Nanobody variants against an ASCH domain-containing protein

The target is an ASCH domain-containing protein, or possibly one domain of it. The nanobody sits against a group of beta strands and an adjoining loop, where hydrophobic side chains lie beside glutamates and exposed backbone.

Target sequence: MFHHLKILPEHFIPVLEGVKLAELRKNDRNYQVGDILVLCEWNGEYTGEACEREVVHVADVGSYLPGYVLLSMRVANEADNIPSK

Starting nanobody: QLQLVESGGGLVQAGGSLRLSCTASGFSTTMGWFRQGPGKEREFVASILVRAGFTYYADSVKGRFTISRDNAKNTLYLQMNSLKSEDTAVYYCAASRRLYLFWADGFDYWGKGTRVTVSS

Predicted structure:
């Protein structure tokens, strides 16, 4: 399952750099392990940058924030895994 | 080296339809269509994410053009309906190994183009 998601630039850059490995999201999409997040950089409009990440774990955080999950993710393809440095 | 070959261009009357094709010789992550009209800069038309299938359109073509892809044939399509004289241009197929949505600078591979002329 592919999920089209907006992500703010301040969070997108750490995802690209491999520092941010998780996404906190309202579970309105019924996220499952193996799903692909298509994270599209968005600052009020799409910037034109995006990346793909595979969901490898779904944590129910409803006791802290009702209706939300913490999605652990990894690089989905070789193109996204190219070092930025 | 990824090669892109467009086809399907031609002369068509305003209000008509035309379908462009682009056959790719290898893998890419994003494919799209750009166009360049007489005396104008190259502009974005439409793009599609190869794996996810999400599509993006320039405002000027939204609702009239449909981008699609046949994964088995590695072929990109652009269905152009309700054509206008302003759609007259050379249409270029483009591809990227990265997820770039619509900036020409993000596309590394380009076809030679196919000419579309819309007459009144």
């Amino acid at each position: 399952m592919f999920h089209h998601l907006k992500i703010l630039p301040e969070h997108f850059i750490p995802v690209l750099e491999g520092v941010k490995l998780a996404e906190l999201r309202k579970n309105d999409r019924n996220y499952q392990v193996g799903d692909i997040l298509v994270l599209c950089e968005w600052n009020g409009e799409y910037t034109g940058e995006a990346c793909e990440r595979e969901v490898v774990h779904v944590a129910d955080v409803g006791s802290y924030l009702p209706g939300y999950v913490l999605l652990s993710m990894r690089v989905a393809n070789e193109a996204d895994n190219i070092p930025s440095k | 080296q990824l090669q892109l070959v467009e086809s399907g261009g031609g002369l068509v009357q305003a209000g008509g339809s035309l379908r462009l094709s682009c056959t790719a010789s290898g893998f890419s992550t994003t494919m799209g269509w750009f166009r360049q009209g007489p005396g104008k800069e190259r502009e974005f038309v439409a793009s599609i994410l190869v794996r996810a299938g999400f599509t993006y359109y320039a405002d000027s073509v939204k609702g009239r053009f449909t981008i699609s892809r046949d994964n088995a044939k590695n072929t990109l399509y652009l269905q152009m309906n309700s054509l206008k004289s302003e759609d007259t241009a050379v249409y270029y197929c483009a591809a990227s190994r990265r997820l770039y949505l619509f900036w020409a600078d993000g596309f590394d591979y380009w076809g030679k183009g196919t000419r579309v002329t819309v007459s009144s």

Numbering runs sequentially along each chain, without an antibody numbering scheme. All structures here are computer models, and the effects on binding are predicted from them, not measured.

At the start, binder Arg51, Ala52, Phe54 and Tyr56 cover the strands around target Phe2 and His4. Binder residues 99 to 103, in CDR3, follow the target from Tyr46 to Glu52. Each mutant is made from the best design so far, called the parent, and compared with it.

1. Arginine 98 to lysine, together with tryptophan 103 to asparagine, is predicted to boost binding. Arg98 only grazes target Glu49, and the lysine has no stable partner in this model. Asn103 keeps the tryptophan's hydrogen bond to the backbone of target Thr47 and also rests against Gly48. A small polar side chain may fit this loop more easily, though neither edit is tested alone. Both are carried forward.

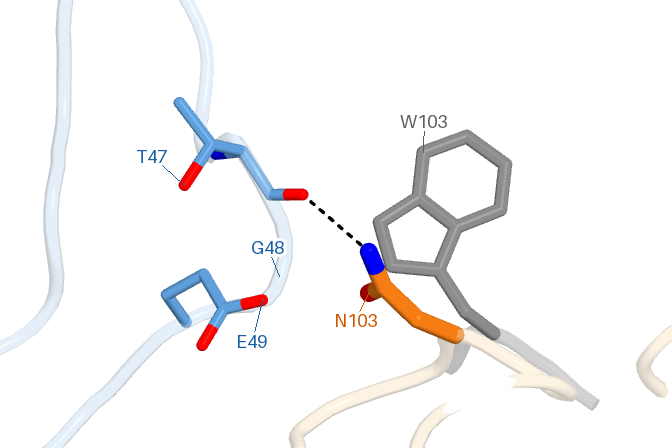
Tryptophan 103 to asparagine beside target Thr47, Gly48 and Glu49, with the old side chain gray, the new one orange and target residues blue. These views use one predicted model apiece and draw its polar contacts as dashes; the text follows the consensus of the predictions, so the two can differ.

2. Changing leucine 99 to valine and leucine 101 to aspartate is predicted to weaken binding greatly. In the parent, Leu99 lies on target Ala50, Cys51 and Glu52, while Leu101 touches Cys40, Gly48 and Ala50 and forms a backbone-to-backbone hydrogen bond with Gly48. The mutant cannot be placed reliably. Burying a charge on the nonpolar patch under position 101 is a plausible cause, but the edits are not separated.

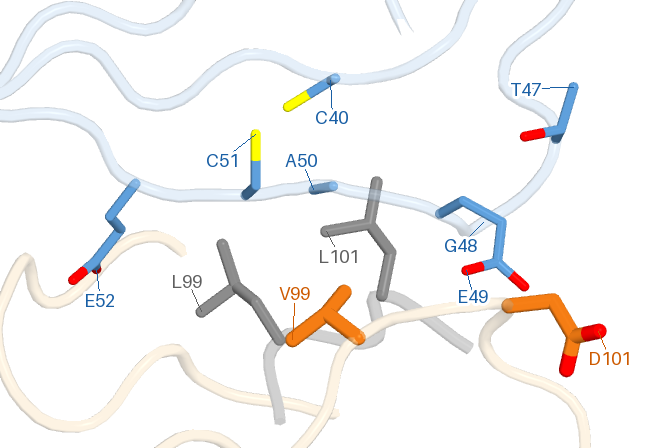
Leucine 99 to valine and leucine 101 to aspartate, overlaid on the parent's pose, with target Cys40 and Thr47 through Glu52.

3. With phenylalanine 54 to proline, the nanobody is expected to be a much weaker binder. The parent's ring spans target Phe2, His3, His4 and Val38, and the mutant has no trustworthy docked position. Proline cannot cover that much strand surface, and it may also distort the binder's loop.

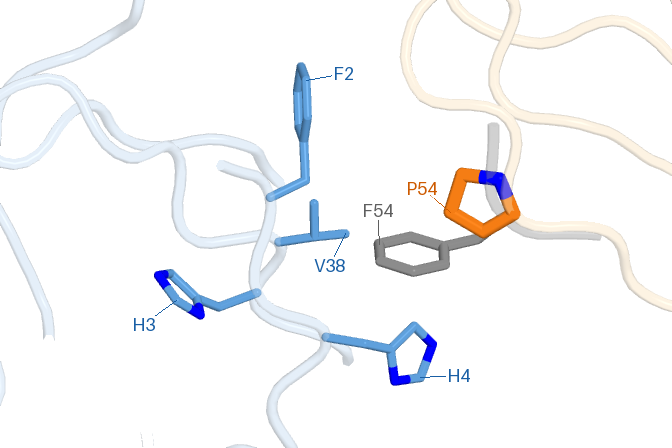
Phenylalanine 54 to proline, overlaid on the parent's pose, with target Phe2, His3, His4 and Val38.

4. The phenylalanine 54 to threonine mutant is predicted to bind far worse. Again no convincing complex emerges. Threonine lacks proline's backbone restriction, so the simplest reading of both results is that the broad contact made by the ring matters.

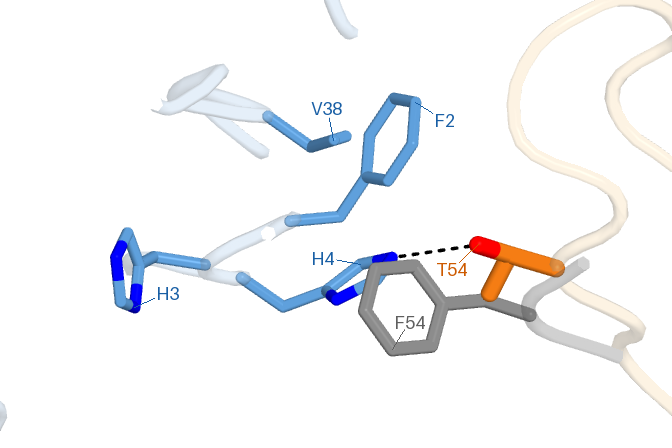
Phenylalanine 54 to threonine, with target Phe2, His3, His4 and Val38.

5. Arginine 51 to methionine is predicted to diminish binding sharply. Arg51 leans on target Phe2 and forms a salt bridge with Glu52, whereas the mutant's placement is uncertain. Methionine offers a long, flexible chain without a charge, which suggests that arginine's charged tip is the important part.

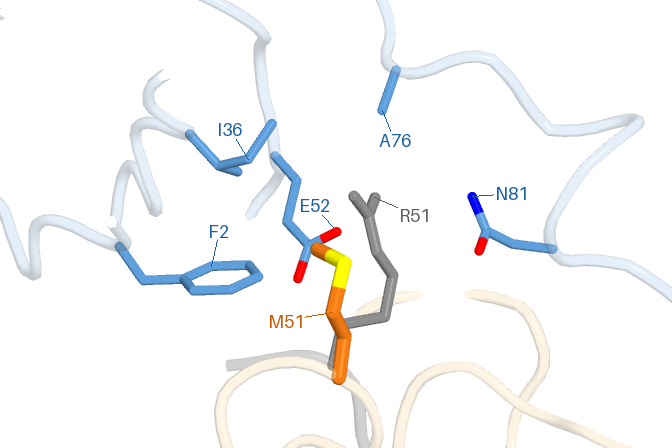
Arginine 51 to methionine, overlaid on the parent's pose, with target residues including Phe2, Ile36 and Glu52.

6. Threonine 29 to serine is predicted to strengthen binding. Thr29 makes no lasting contact, but Ser29 hydrogen-bonds to target Asn77. Binder Arg51 also gains a hydrogen bond to the backbone of target Ala76, while Leu101 loses touch with target Ala50. Without threonine's methyl group, the hydroxyl may turn toward its partner more freely. This mutant becomes the parent.

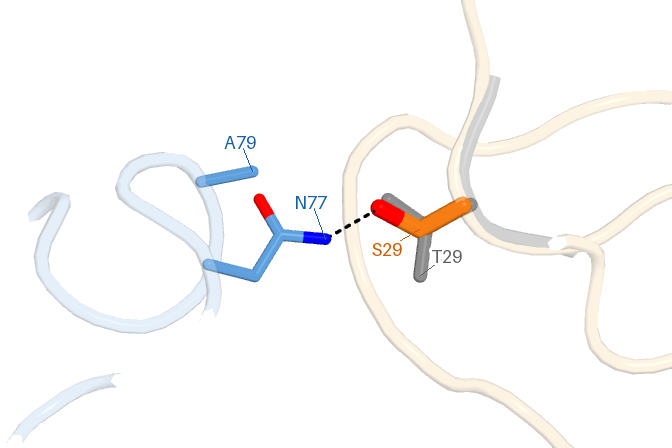
Threonine 29 to serine, with target Asn77 and Ala79.

7. Leucine 99 to glycine is predicted to leave binding about the same. The leucine's packing on target Ala50, Cys51 and Glu52 gives way to faint contact with Leu16, Ala50 and Cys51, and the nanobody shifts. Binder Leu49 and Val50 now engage target Glu52, and Arg51 meets Ile36, but Arg51 loses Phe2 and its salt bridge, and Ser29 loses Asn77. Gains and losses appear to cancel. The parent keeps Leu99.

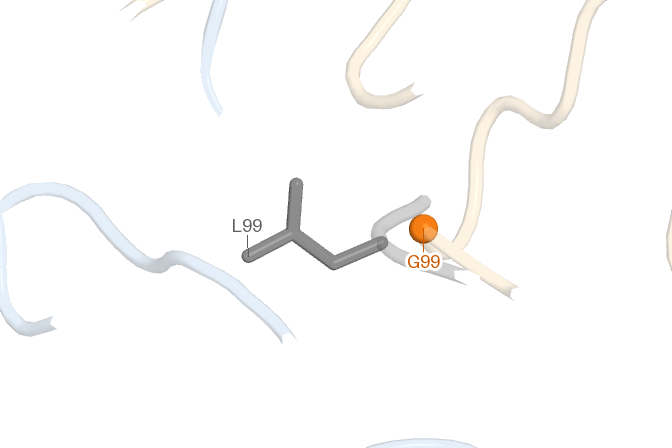
Leucine 99 to glycine, with the parent overlaid on the mutant's pose and no target residue near enough to draw.

8. The phenylalanine 102 to serine mutant is expected to be a far weaker binder. Phe102 lies along target Tyr46, Thr47 and Gly48, and with serine the model finds no dependable arrangement. Glycine leaves a loop's backbone open for a flat ring to rest on, and a short polar side chain probably cannot replace that contact.

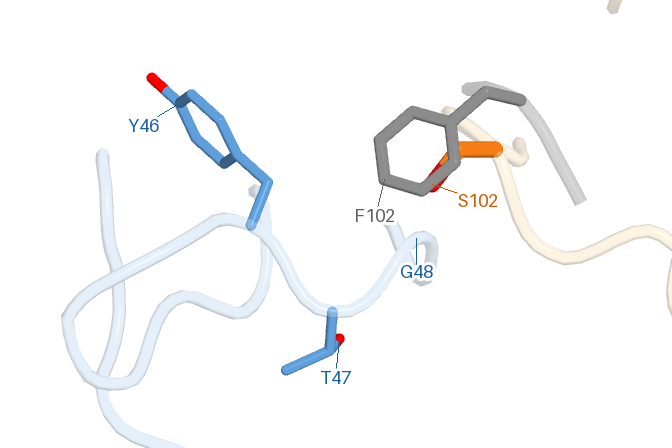
Phenylalanine 102 to serine, with target Tyr46, Thr47 and Gly48.

9. With tyrosine 100 to arginine, the nanobody is predicted to bind better. Tyrosine simply rests against target Glu49. Arginine preserves that packing and adds a salt bridge to the same residue, which likely outweighs the lost contact between binder Asn103 and target Gly48. Arg100 is carried forward.

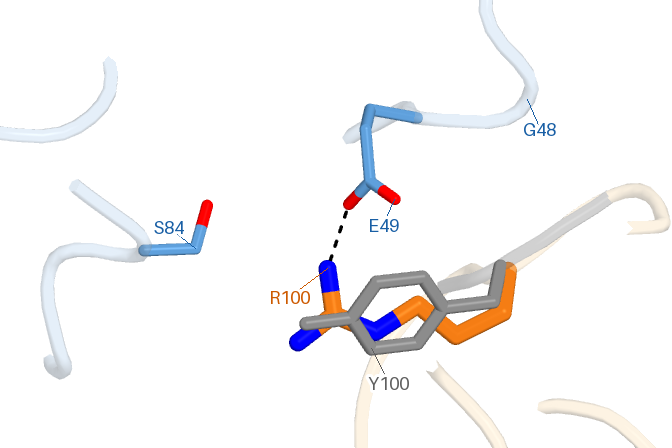
Tyrosine 100 to arginine, with target Gly48, Glu49 and Ser84.

10. Alanine 52 to histidine is predicted to weaken binding. Alanine touches only target Phe2, while histidine also reaches Val38 and hydrogen-bonds to Glu52. Elsewhere, binder Leu101 picks up target Tyr46, but Arg51 comes off Phe2. The added contacts may not repay the disturbance to the neighboring arginine.

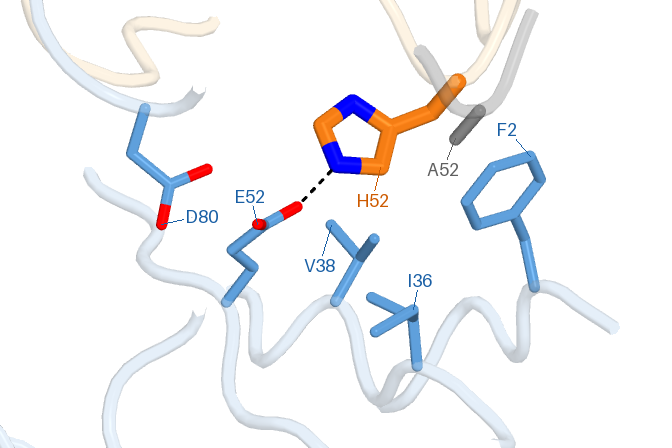
Alanine 52 to histidine, with target residues including Phe2, Val38 and Glu52.

11. Alanine 52 to isoleucine is predicted to diminish binding greatly. Isoleucine contacts target Phe2 and Val38, but binder Phe54 loses its hold on Phe2, His3 and Val38. The branched chain seems to take space that the ring needs. New contacts from binder Leu101 to target Tyr46, and from Asn103 to Gly48 and Glu49, do not compensate.

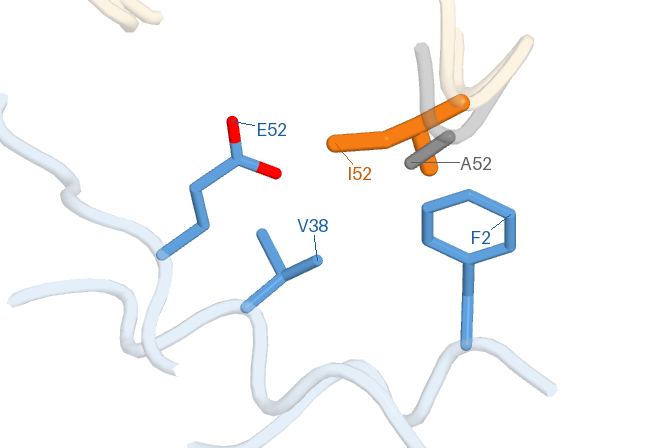
Alanine 52 to isoleucine, with target Phe2, Val38 and Glu52.

12. A mutant combining phenylalanine 54 to leucine with lysine 98 to phenylalanine is predicted to bind much worse. Leu54 keeps target His4 and Val38 but misses Phe2 and His3, and binder Arg51 also leaves Phe2. In the current parent, Lys98 lies against target Ile82 and hydrogen-bonds to its backbone. Phe98 touches Ala79 and Ile82 without that bond. Reduced coverage at position 54 fits the proline and threonine results, although either edit could contribute.

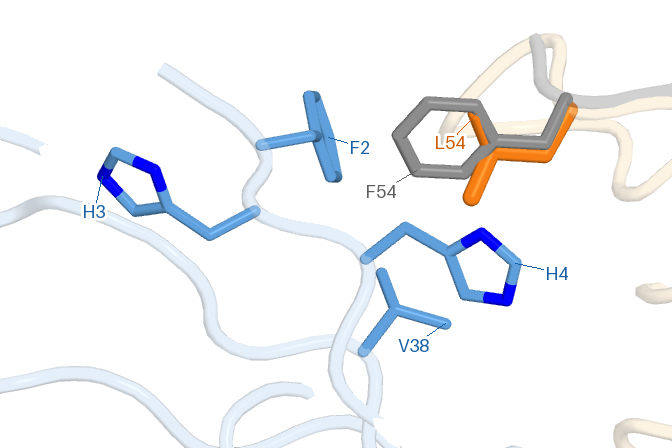
Phenylalanine 54 to leucine, with target Phe2, His3, His4 and Val38.

13. Changing alanine 52 to serine is predicted to weaken binding severely. Serine stays on target Phe2 and adds packing and a hydrogen bond with His4, and binder Tyr56 and Leu101 both gain target Tyr46. Yet Phe54 loses Phe2, His3 and Val38, just as with isoleucine. Size alone cannot explain this, since the larger histidine costs less. The worst substitutions here appear to be those that dislodge Phe54.

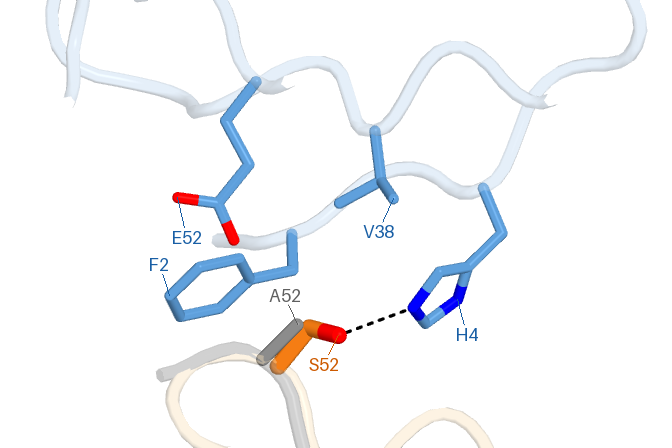
Alanine 52 to serine, with target Phe2, His4, Val38 and Glu52.

14. With phenylalanine 102 to threonine, the design is expected to be a much weaker binder. Where the ring covers target Tyr46, Thr47 and Gly48, threonine only brushes Gly48. Binder Tyr56 gains packing on target His4, and Leu101 on Tyr46, but as with serine, the side chain at 102 seems too short to cover the loop.

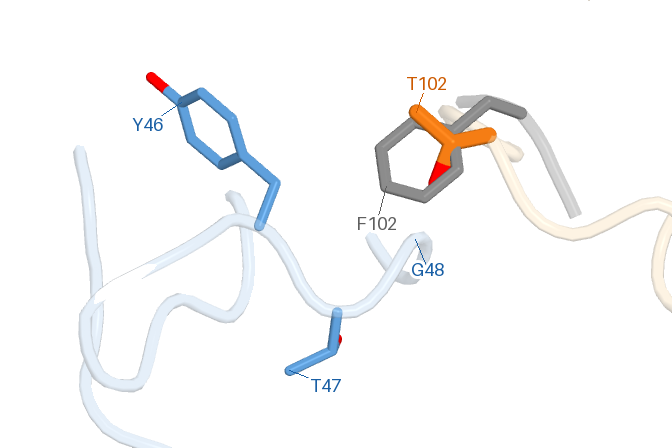
Phenylalanine 102 to threonine, with target Tyr46, Thr47 and Gly48.

15. Leucine 101 to threonine is predicted to diminish binding steeply. Leu101 sits on target Cys40 and Gly48 and pairs its backbone with that of Gly48, while the mutant yields no reliable complex. Threonine could in principle make the same backbone bond, so leucine's nonpolar bulk probably helps hold this segment in place. That also fits the aspartate result in mutant 2.

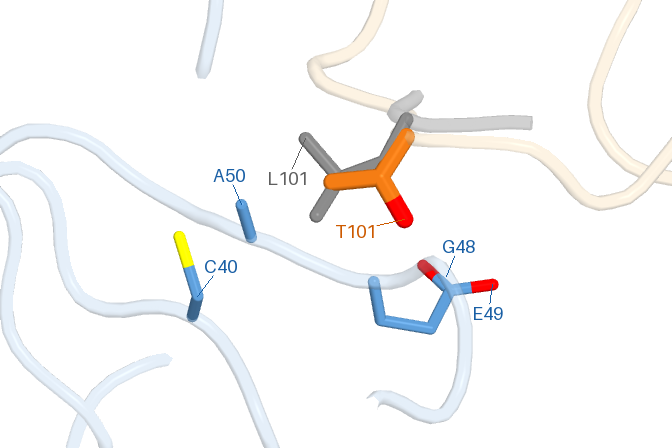
Leucine 101 to threonine, with target Cys40, Gly48, Glu49 and Ala50.

16. The phenylalanine 102 to tyrosine mutant is predicted to bind far worse. Tyrosine still touches target Tyr46 and Gly48 and adds a hydrogen bond to the Tyr46 backbone. However, it no longer rests on Thr47, and binder Asn103 loses its bond to that residue's backbone. Accommodating the hydroxyl may reposition the ring, though these modest changes only partly explain so large a drop.

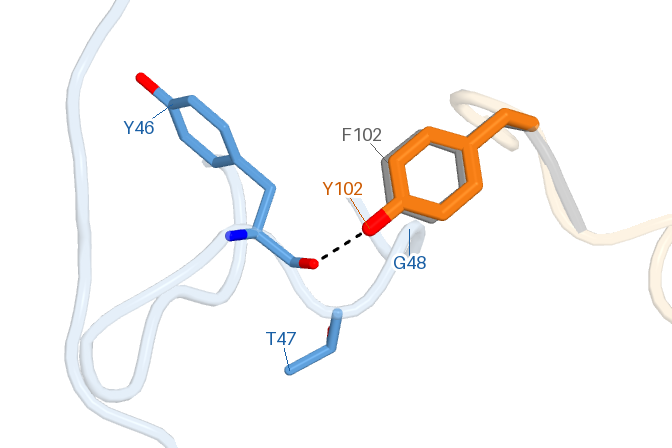
Phenylalanine 102 to tyrosine, with target Tyr46, Thr47 and Gly48.

17. Together, lysine 98 to phenylalanine and arginine 100 to serine are predicted to weaken binding. Phe98 lies on target Ile82 and Pro83 but lacks the lysine's hydrogen bond to the Ile82 backbone. Ser100 trades the packing and salt bridge with target Glu49 for a hydrogen bond. Binder Asn103 also bonds to Glu49, and Tyr56 gains packing on target His4. Removing positive charge near an acidic surface may be the cost, but the share of each edit is unknown.

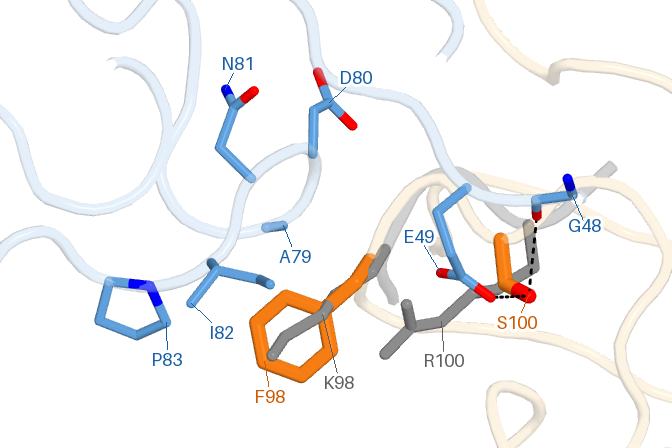
Lysine 98 to phenylalanine and arginine 100 to serine, with target residues including Glu49, Ile82 and Pro83.

The best design overall is mutant 9, which is predicted to bind far better than the start. It carries threonine 29 to serine, arginine 98 to lysine, tyrosine 100 to arginine and tryptophan 103 to asparagine.

Final nanobody: QLQLVESGGGLVQAGGSLRLSCTASGFSSTMGWFRQGPGKEREFVASILVRAGFTYYADSVKGRFTISRDNAKNTLYLQMNSLKSEDTAVYYCAASRKLRLFNADGFDYWGKGTRVTVSS

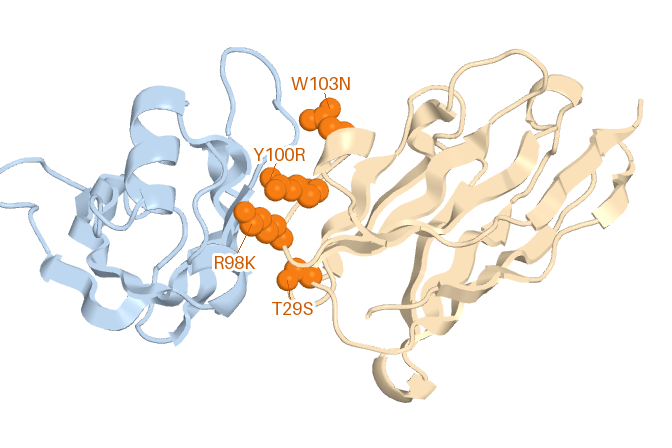
The whole final complex, with the target pale blue, the binder pale orange and the side chains that differ from the start as orange spheres.

Against this target, the predictions favor a binder with closely fitted hydrophobic anchors: Phe54 across target Phe2, His3, His4 and Val38, Leu101 on Cys40 and Gly48, and Phe102 along Tyr46 to Gly48. Alanine is preferred at binder position 52, apparently because it leaves Arg51 and Phe54 undisturbed. Position 99 is more forgiving, accepting glycine with a shift in pose.

Around those anchors, the models favor arginines at binder positions 51 and 100, paired with target Glu52 and Glu49 respectively. They also favor serine at 29, within reach of target Asn77. Binder Lys98 and Asn103, supported only as a pair, hydrogen-bond to the target backbone at Ile82 and Thr47.

The predictions argue against shrinking the anchors or making them polar, even by one hydroxyl at position 102, and against removing the charges that face the glutamates. They also disfavor adding a contact at the expense of a neighbor's, since several mutants gain a hydrogen bond and are still predicted to bind worse.